# Nanobody design against a DRBM domain-containing protein from Phanerochaetaceae

Target sequence: MAEPTHWRLQLNNLLQISWGVHSLRWEQSQTGSQHSSPWVAVAFIQNVEWGRGQAHSLGAAKEEAARVAYRALYRHLYHVDP

Starting nanobody, numbered sequentially along the chain: QVQLQESGGGLVQAGGSLRLSCAASGSTFGINIMGWYRQAPGKEREFVAAIIRGGRTNYADSVKGRFTISRDNAKNTVYLQMNSLKPEDTAVYYCAVLKLRPGAYVYWGQGTQVTVSS

Folding the sequences together gives this model.
């Protein structure tokens, strides 16, 4: 079920009206088998890490990474927090 | 649903000025970011300028010092004052707005042509 905030959607939309959605790429990995939050997702914008998340599912890890990246990008573009 | 109507485009000589306007109507509550983008034939759409509700702005390097973005929050209208125009500024200029809530939507206008002759 879709989350009300949808941080990946919000990040895509912020990029759509700034640096372009094509500047975003994802890397993801799974940590060791005994980690309670095994998924790591990293958002790269213009080949620089802008957000990172770790969670028990890949979707949740991406949402956290997107939240971090969104806030960092917004602050970079407009010099205030969203 | 937000509707965007651009105006102010046209033909102008190099060195001249134009002022673009974009009025947002419909469900305009929650519009946070308003901006201008342009697309020349055969090129990707590129960012020109954007302004948030609080008045802070961001400009593409290629237009800094020549273009000024402003907004009238009461009229839900964003403006782009374009001075010292160059032939390289020739493009279709698009207005865009970002609503943060509900749904985090981006809305685009239909575009207005700006042509700068040498």

All structures and binding effects described here were computed, and confirming them would take experiments.

## N58Y

The CDR2 change N58Y was expected to reduce affinity sharply. The original asparagine lay against Y78, in a target helix, whereas the tyrosine candidate could not be placed reliably on the target. The larger ring may have crowded the site. The starting sequence remained the working design.

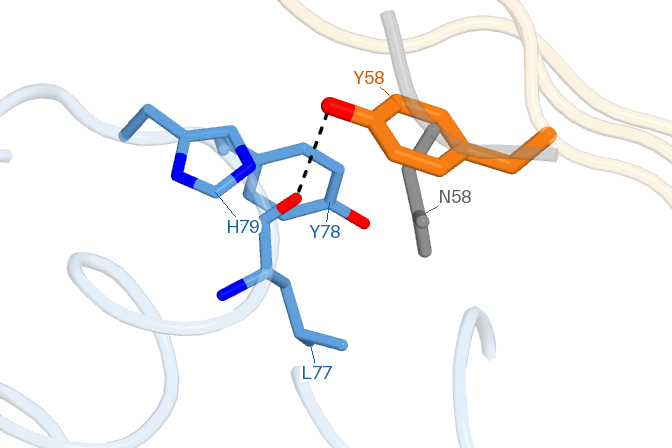
N58Y near target L77, Y78 and H79, with the old side chain gray, the new one orange and the target's residues blue. Only one of the repeated predictions is pictured each time, with dashes for its possible hydrogen bonds; the text goes by what most predictions agree on, which may be fewer bonds.

## I52L

I52L, also in CDR2, ranked lower and was dropped. Isoleucine had rested against target Y74 and Y78, but leucine yielded no dependable binding geometry. Because these side chains are isomers, the position of the branch seemed to matter.

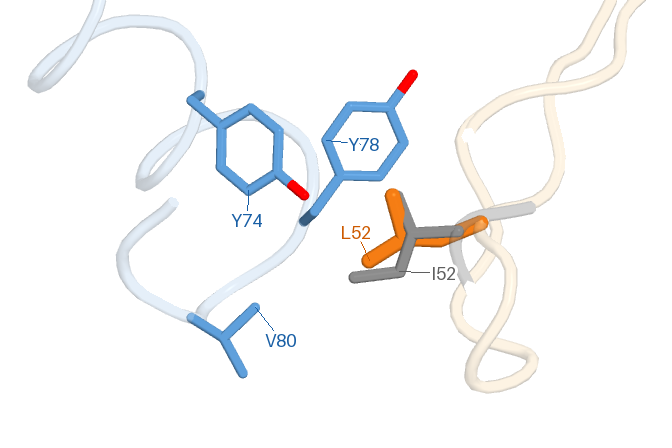
I52L near target Y74, Y78 and V80.

## Y105G

Y105G in CDR3 was expected to enhance affinity greatly and became the working design. Both tyrosine and glycine only grazed target N13. Binder A104 lost its packing against target Q10 and its backbone hydrogen bond to N13, and binder W108 stopped packing against target Q16. These contacts did not explain the gain, although glycine may have let the loop adopt a more comfortable conformation.

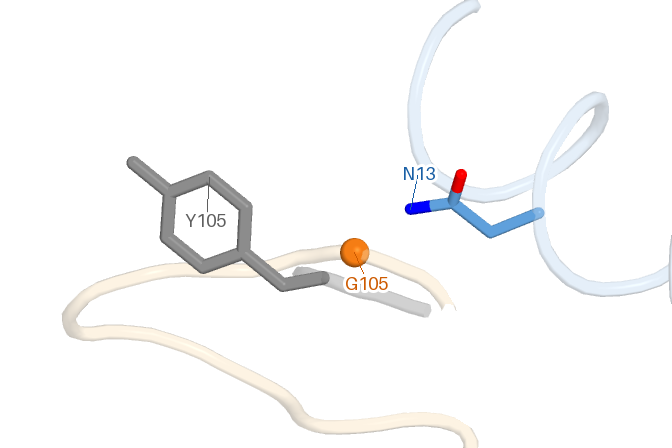
Y105G beside target N13.

## L100N

L100N in CDR3 was expected to hurt binding and was not kept. Leucine had brushed target Q10 and Y70, while asparagine made no lasting contact. Binder P102 gained packing against target P4 and binder A104 recovered its hydrogen bond to N13, but binder L98 lost contact with target L14. The polar replacement may have unsettled the loop's hydrophobic packing.

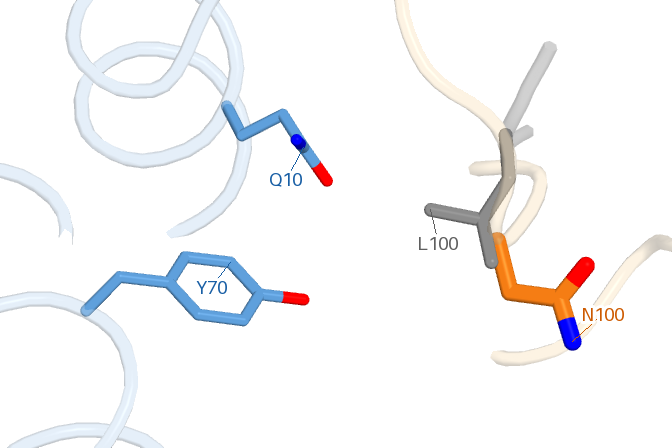
L100N near target Q10 and Y70.

## I33T, T57V and N58S

Together, I33T in CDR1 and T57V and N58S in CDR2 ranked far lower and were discarded. Binder I33 had bridged target I17 and Y78, N58 had leaned on Y78, and T57 had skimmed L77 and Y78. The candidate's placement was too uncertain to assign new contacts. Putting a smaller, polar threonine between hydrophobic groups was a plausible cost, but no change was isolated.

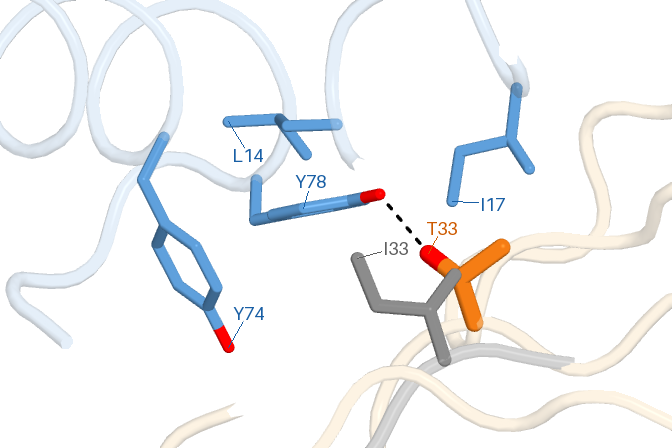
I33T with target L14, I17, Y74 and Y78.

## R56N

The CDR2 change R56N was expected to help and was carried forward. Arginine had lain against target Y78 and V80. Asparagine kept the Y78 packing and added a hydrogen bond to that residue's backbone. Backbone groups near the end of a helix often lack partners, which may explain why a short polar side chain suited this spot.

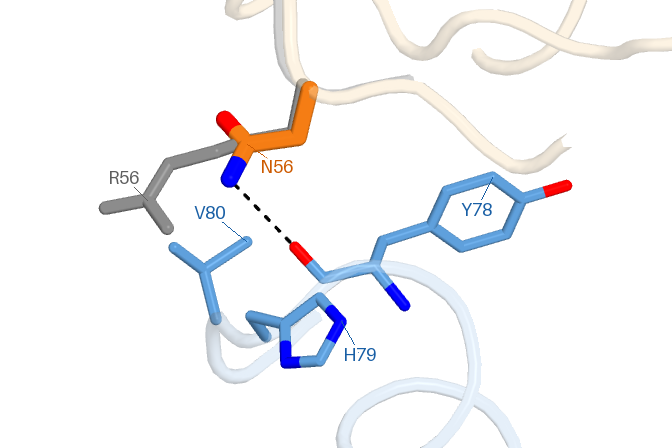
R56N beside target Y78, H79 and V80.

## N58V

N58V ranked lower, so asparagine stayed. Both side chains packed against target Y78, leaving no obvious lost contact to blame. With the tyrosine result, this suggested that position 58 needed asparagine's shape or polarity more than extra hydrophobic surface.

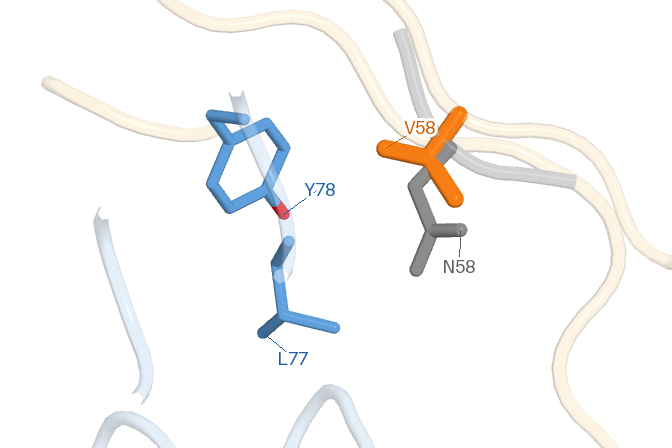
N58V beside target L77 and Y78.

## I52N, N56S and A104V

Combining I52N, N56S and A104V was expected to reduce affinity greatly, and none was retained. Binder N52 still touched target Y78 but traded its packing on Y74 for a hydrogen bond. Binder S56 preserved the asparagine's interactions with Y78, and V104 merely added target L9 to alanine's faint contacts with Q10 and N13. Lost hydrophobic packing at 52 was the likeliest cause, though the combination could not establish it.

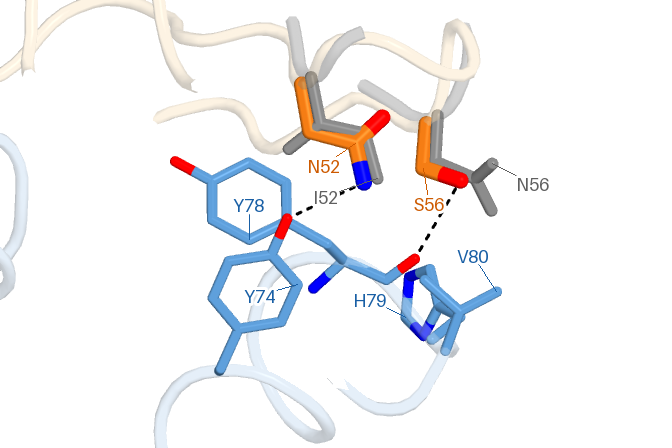
I52N and N56S with target Y74, Y78, H79 and V80.

## L98F, L100Y and R101P

The CDR3 changes L98F, L100Y and R101P were expected to hurt badly and were set aside. Binder L98 had nestled against target N13, L14 and I17, while L100 grazed Q10 and R101 grazed E3 and T5. No trustworthy complex emerged for the candidate. The aromatic rings may have been too bulky, or the proline may have distorted the loop.

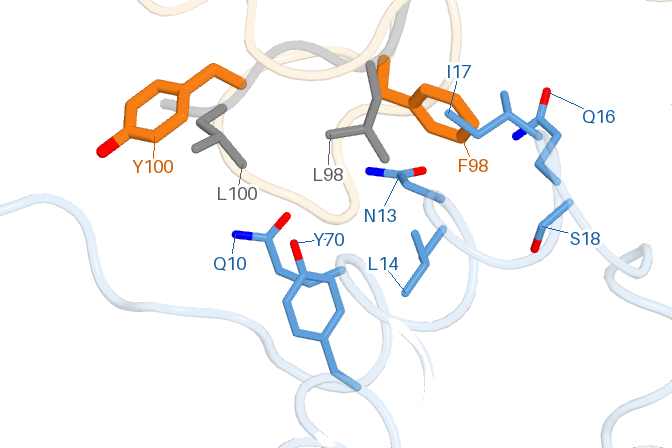
L98F and L100Y, laid onto the earlier design's pose, near target Q10, N13, L14, I17 and Y70.

## R101P

Alone, R101P ranked about level with the working design and was not adopted. Proline exchanged arginine's glancing contacts with target E3 and T5 for packing against Q10. Its tolerance here pointed to the aromatic changes, or their combination with proline, as the previous candidate's problem.

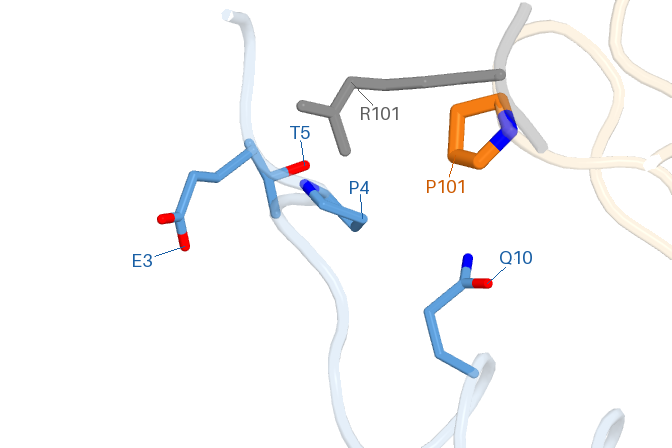
R101P near target E3, P4, T5 and Q10.

## I52T, R101P and P102R

The candidate carrying I52T, R101P and P102R ranked far lower and was dropped. Binder T52 reached target Y78 but no longer Y74, and neither CDR3 replacement held a contact. Binder N56 gained packing against target V80 but lost its hydrogen bond to Y78. Threonine branches like isoleucine but is shorter and polar, so it may have failed to span the tyrosines.

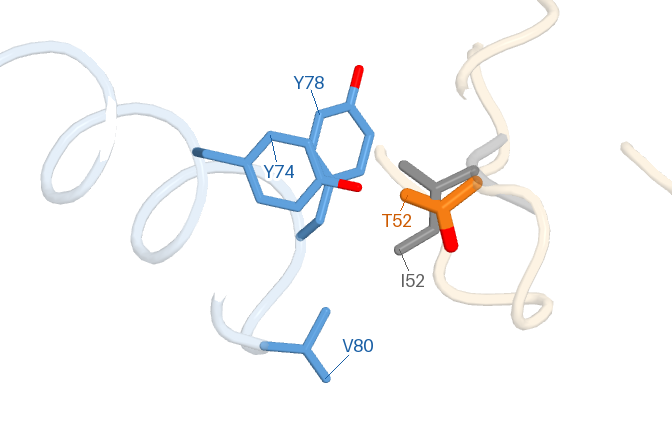
I52T with target Y74, Y78 and V80.

## T57A

T57A was expected to leave affinity about the same, and threonine stayed. Either residue only skimmed target L77 and Y78, suggesting that this CDR2 side chain contributed little.

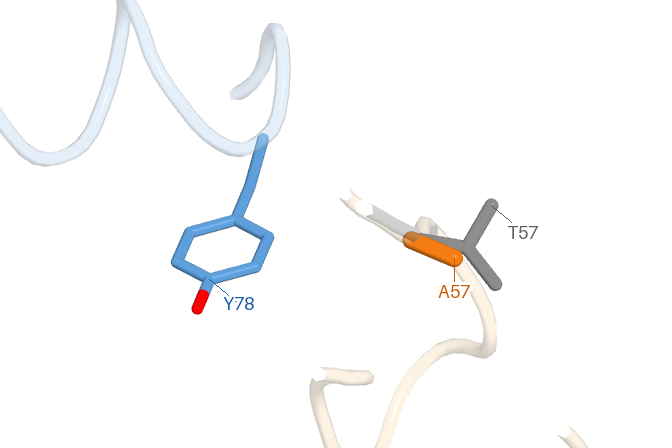
T57A near target Y78.

## R101K

R101K was expected neither to help nor to hurt and was not kept. Lysine preserved the positive charge and replaced arginine's faint contacts with a hydrogen bond to the backbone of target E3. A bond this close to the chain's end, probably a mobile region, may have been worth little.

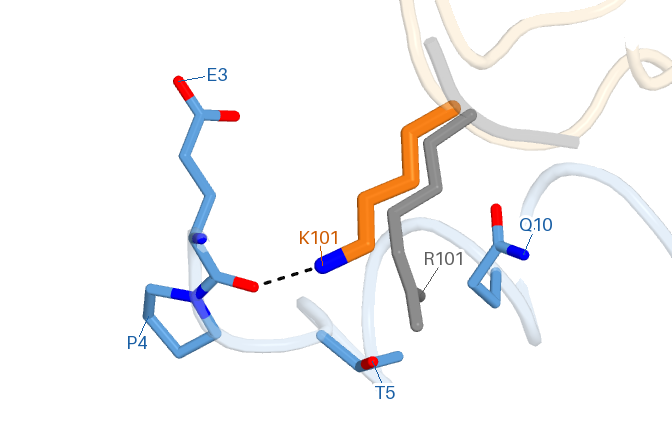
R101K near target E3, P4, T5 and Q10.

## I52L with G105 and N56 present

In this background, I52L was expected to reduce affinity, so isoleucine remained. Leucine packed against target Y74 and Y78 just as isoleucine had, and binder N56 picked up target V80. The contacts alone did not account for the loss, but isoleucine's shape presumably fitted the rings more closely.

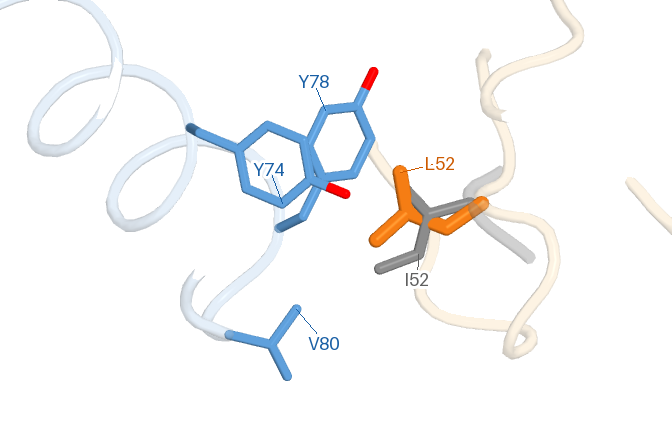
I52L against target Y74, Y78 and V80.

## P102R

P102R in CDR3 left the ranking essentially unchanged and was not adopted. Neither residue engaged the target consistently. Since R101P had also been neutral alone, I52T became the main suspect in their earlier combination.

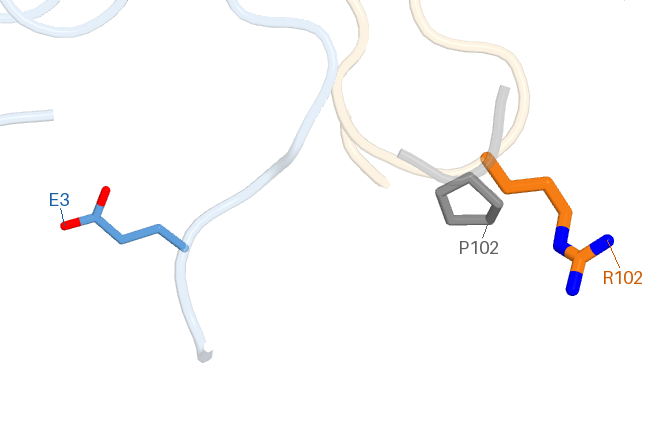
P102R with target E3.

## T57W

T57W was expected to make little difference, and the working design stood. Even tryptophan only brushed target L77, Y78 and H79, so the side chain probably pointed away from the interface. A new salt bridge between binder R101 and target E3 brought no net benefit.

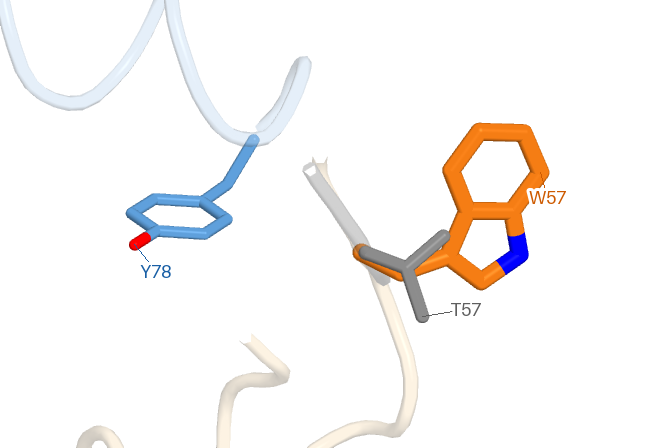
T57W near target Y78.

## N32K, N56I and T57M

N32K in CDR1, together with N56I and T57M, ranked lower and was not carried forward. Binder K32 packed against target Y74 where asparagine had hydrogen-bonded. Binder I56 touched Y78 and V80 but could not make the backbone hydrogen bond, and M57 lost contact. Binder F47 gained packing on target S18, while binder A50 lost Y78 and I52 lost Y74. Weaker polar anchoring may have loosened the packing around the tyrosines, though no single change could be blamed.

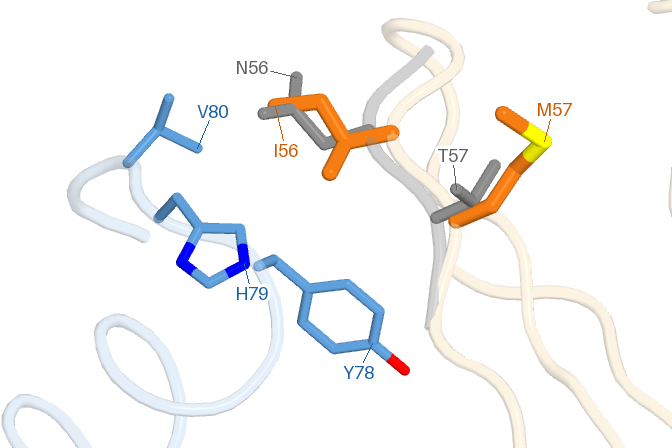
N56I and T57M near target Y78, H79 and V80.

## I52P

I52P was expected to hurt binding severely and was discarded. Proline kept the contact with target Y78 but lost Y74, and binder A50 also came away from Y78. New packing of binder N32 on Y74, and hydrogen bonds from binder R101 and G103 to target E3, did not compensate. Proline's short ring probably underfilled the site and may have strained CDR2.

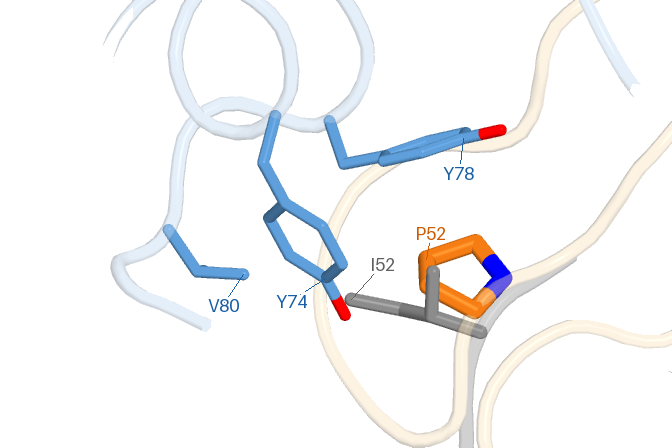
I52P with target Y74, Y78 and V80.

## N32D, R101P and G103Y

N32D, R101P and G103Y together were expected to enhance affinity, and all were kept. Binder D32 preserved the hydrogen bond to target Y74, possibly strengthening it, since a carboxylate is a good acceptor for a tyrosine hydroxyl. Binder P101 packed against target Q10, while Y103, like the glycine before it, made no lasting contact. R101P alone had been neutral, and the gain could not be assigned to any one change.

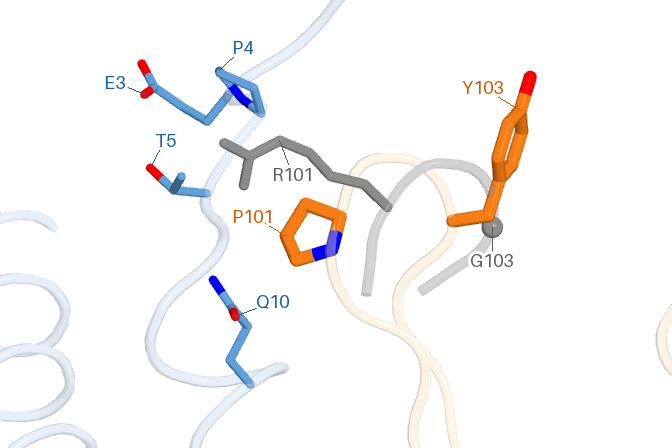
R101P and G103Y near target E3, P4, T5 and Q10.

## The resulting design

The best design carried N32D, R56N, R101P, G103Y and Y105G. It ranked far higher than the starting nanobody, and its interface was predicted with confidence.

Final sequence: QVQLQESGGGLVQAGGSLRLSCAASGSTFGIDIMGWYRQAPGKEREFVAAIIRGGNTNYADSVKGRFTISRDNAKNTVYLQMNSLKPEDTAVYYCAVLKLPPYAGVYWGQGTQVTVSS

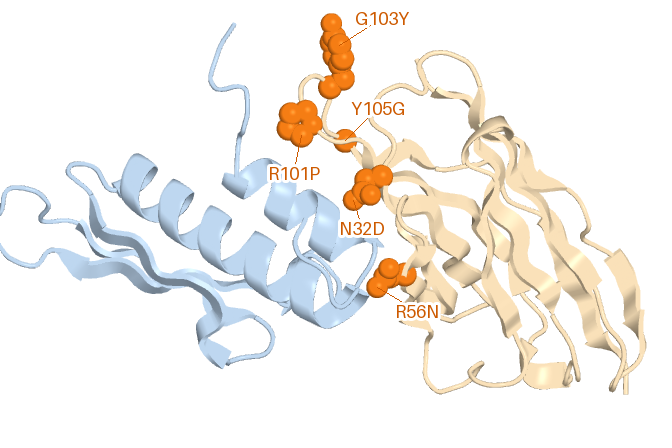
The whole final complex, with the target pale blue, the binder pale orange and the side chains that differ from the start as orange spheres.

## What this target wants from a binder

The predictions favored close packing around target Y74 and Y78. Binder I52 spanned both rings, I33 linked Y78 to I17, and A50 and N58 also lay against Y78. Every candidate that replaced I52 or N58 ranked lower. Short polar side chains suited the edges of this patch, with aspartate or asparagine at 32 bonding to Y74 and asparagine at 56 bonding to the Y78 backbone.

Along the target helix bearing N13, Q16 and I17, the favored design packed with binder L98 and V106, while framework Y37 and W108 hydrogen-bonded to the I17 backbone and Q16, respectively. In CDR3, glycine was strongly preferred over tyrosine at 105, and leucine over asparagine at 100.

Binder positions 57, 101 and 102 tolerated the single changes tried, and extra bonds to target E3 offered no evident advantage. The predictions argued against reshaping position 52, putting tyrosine or valine at 58 and, less certainly, introducing aromatic rings at both 98 and 100.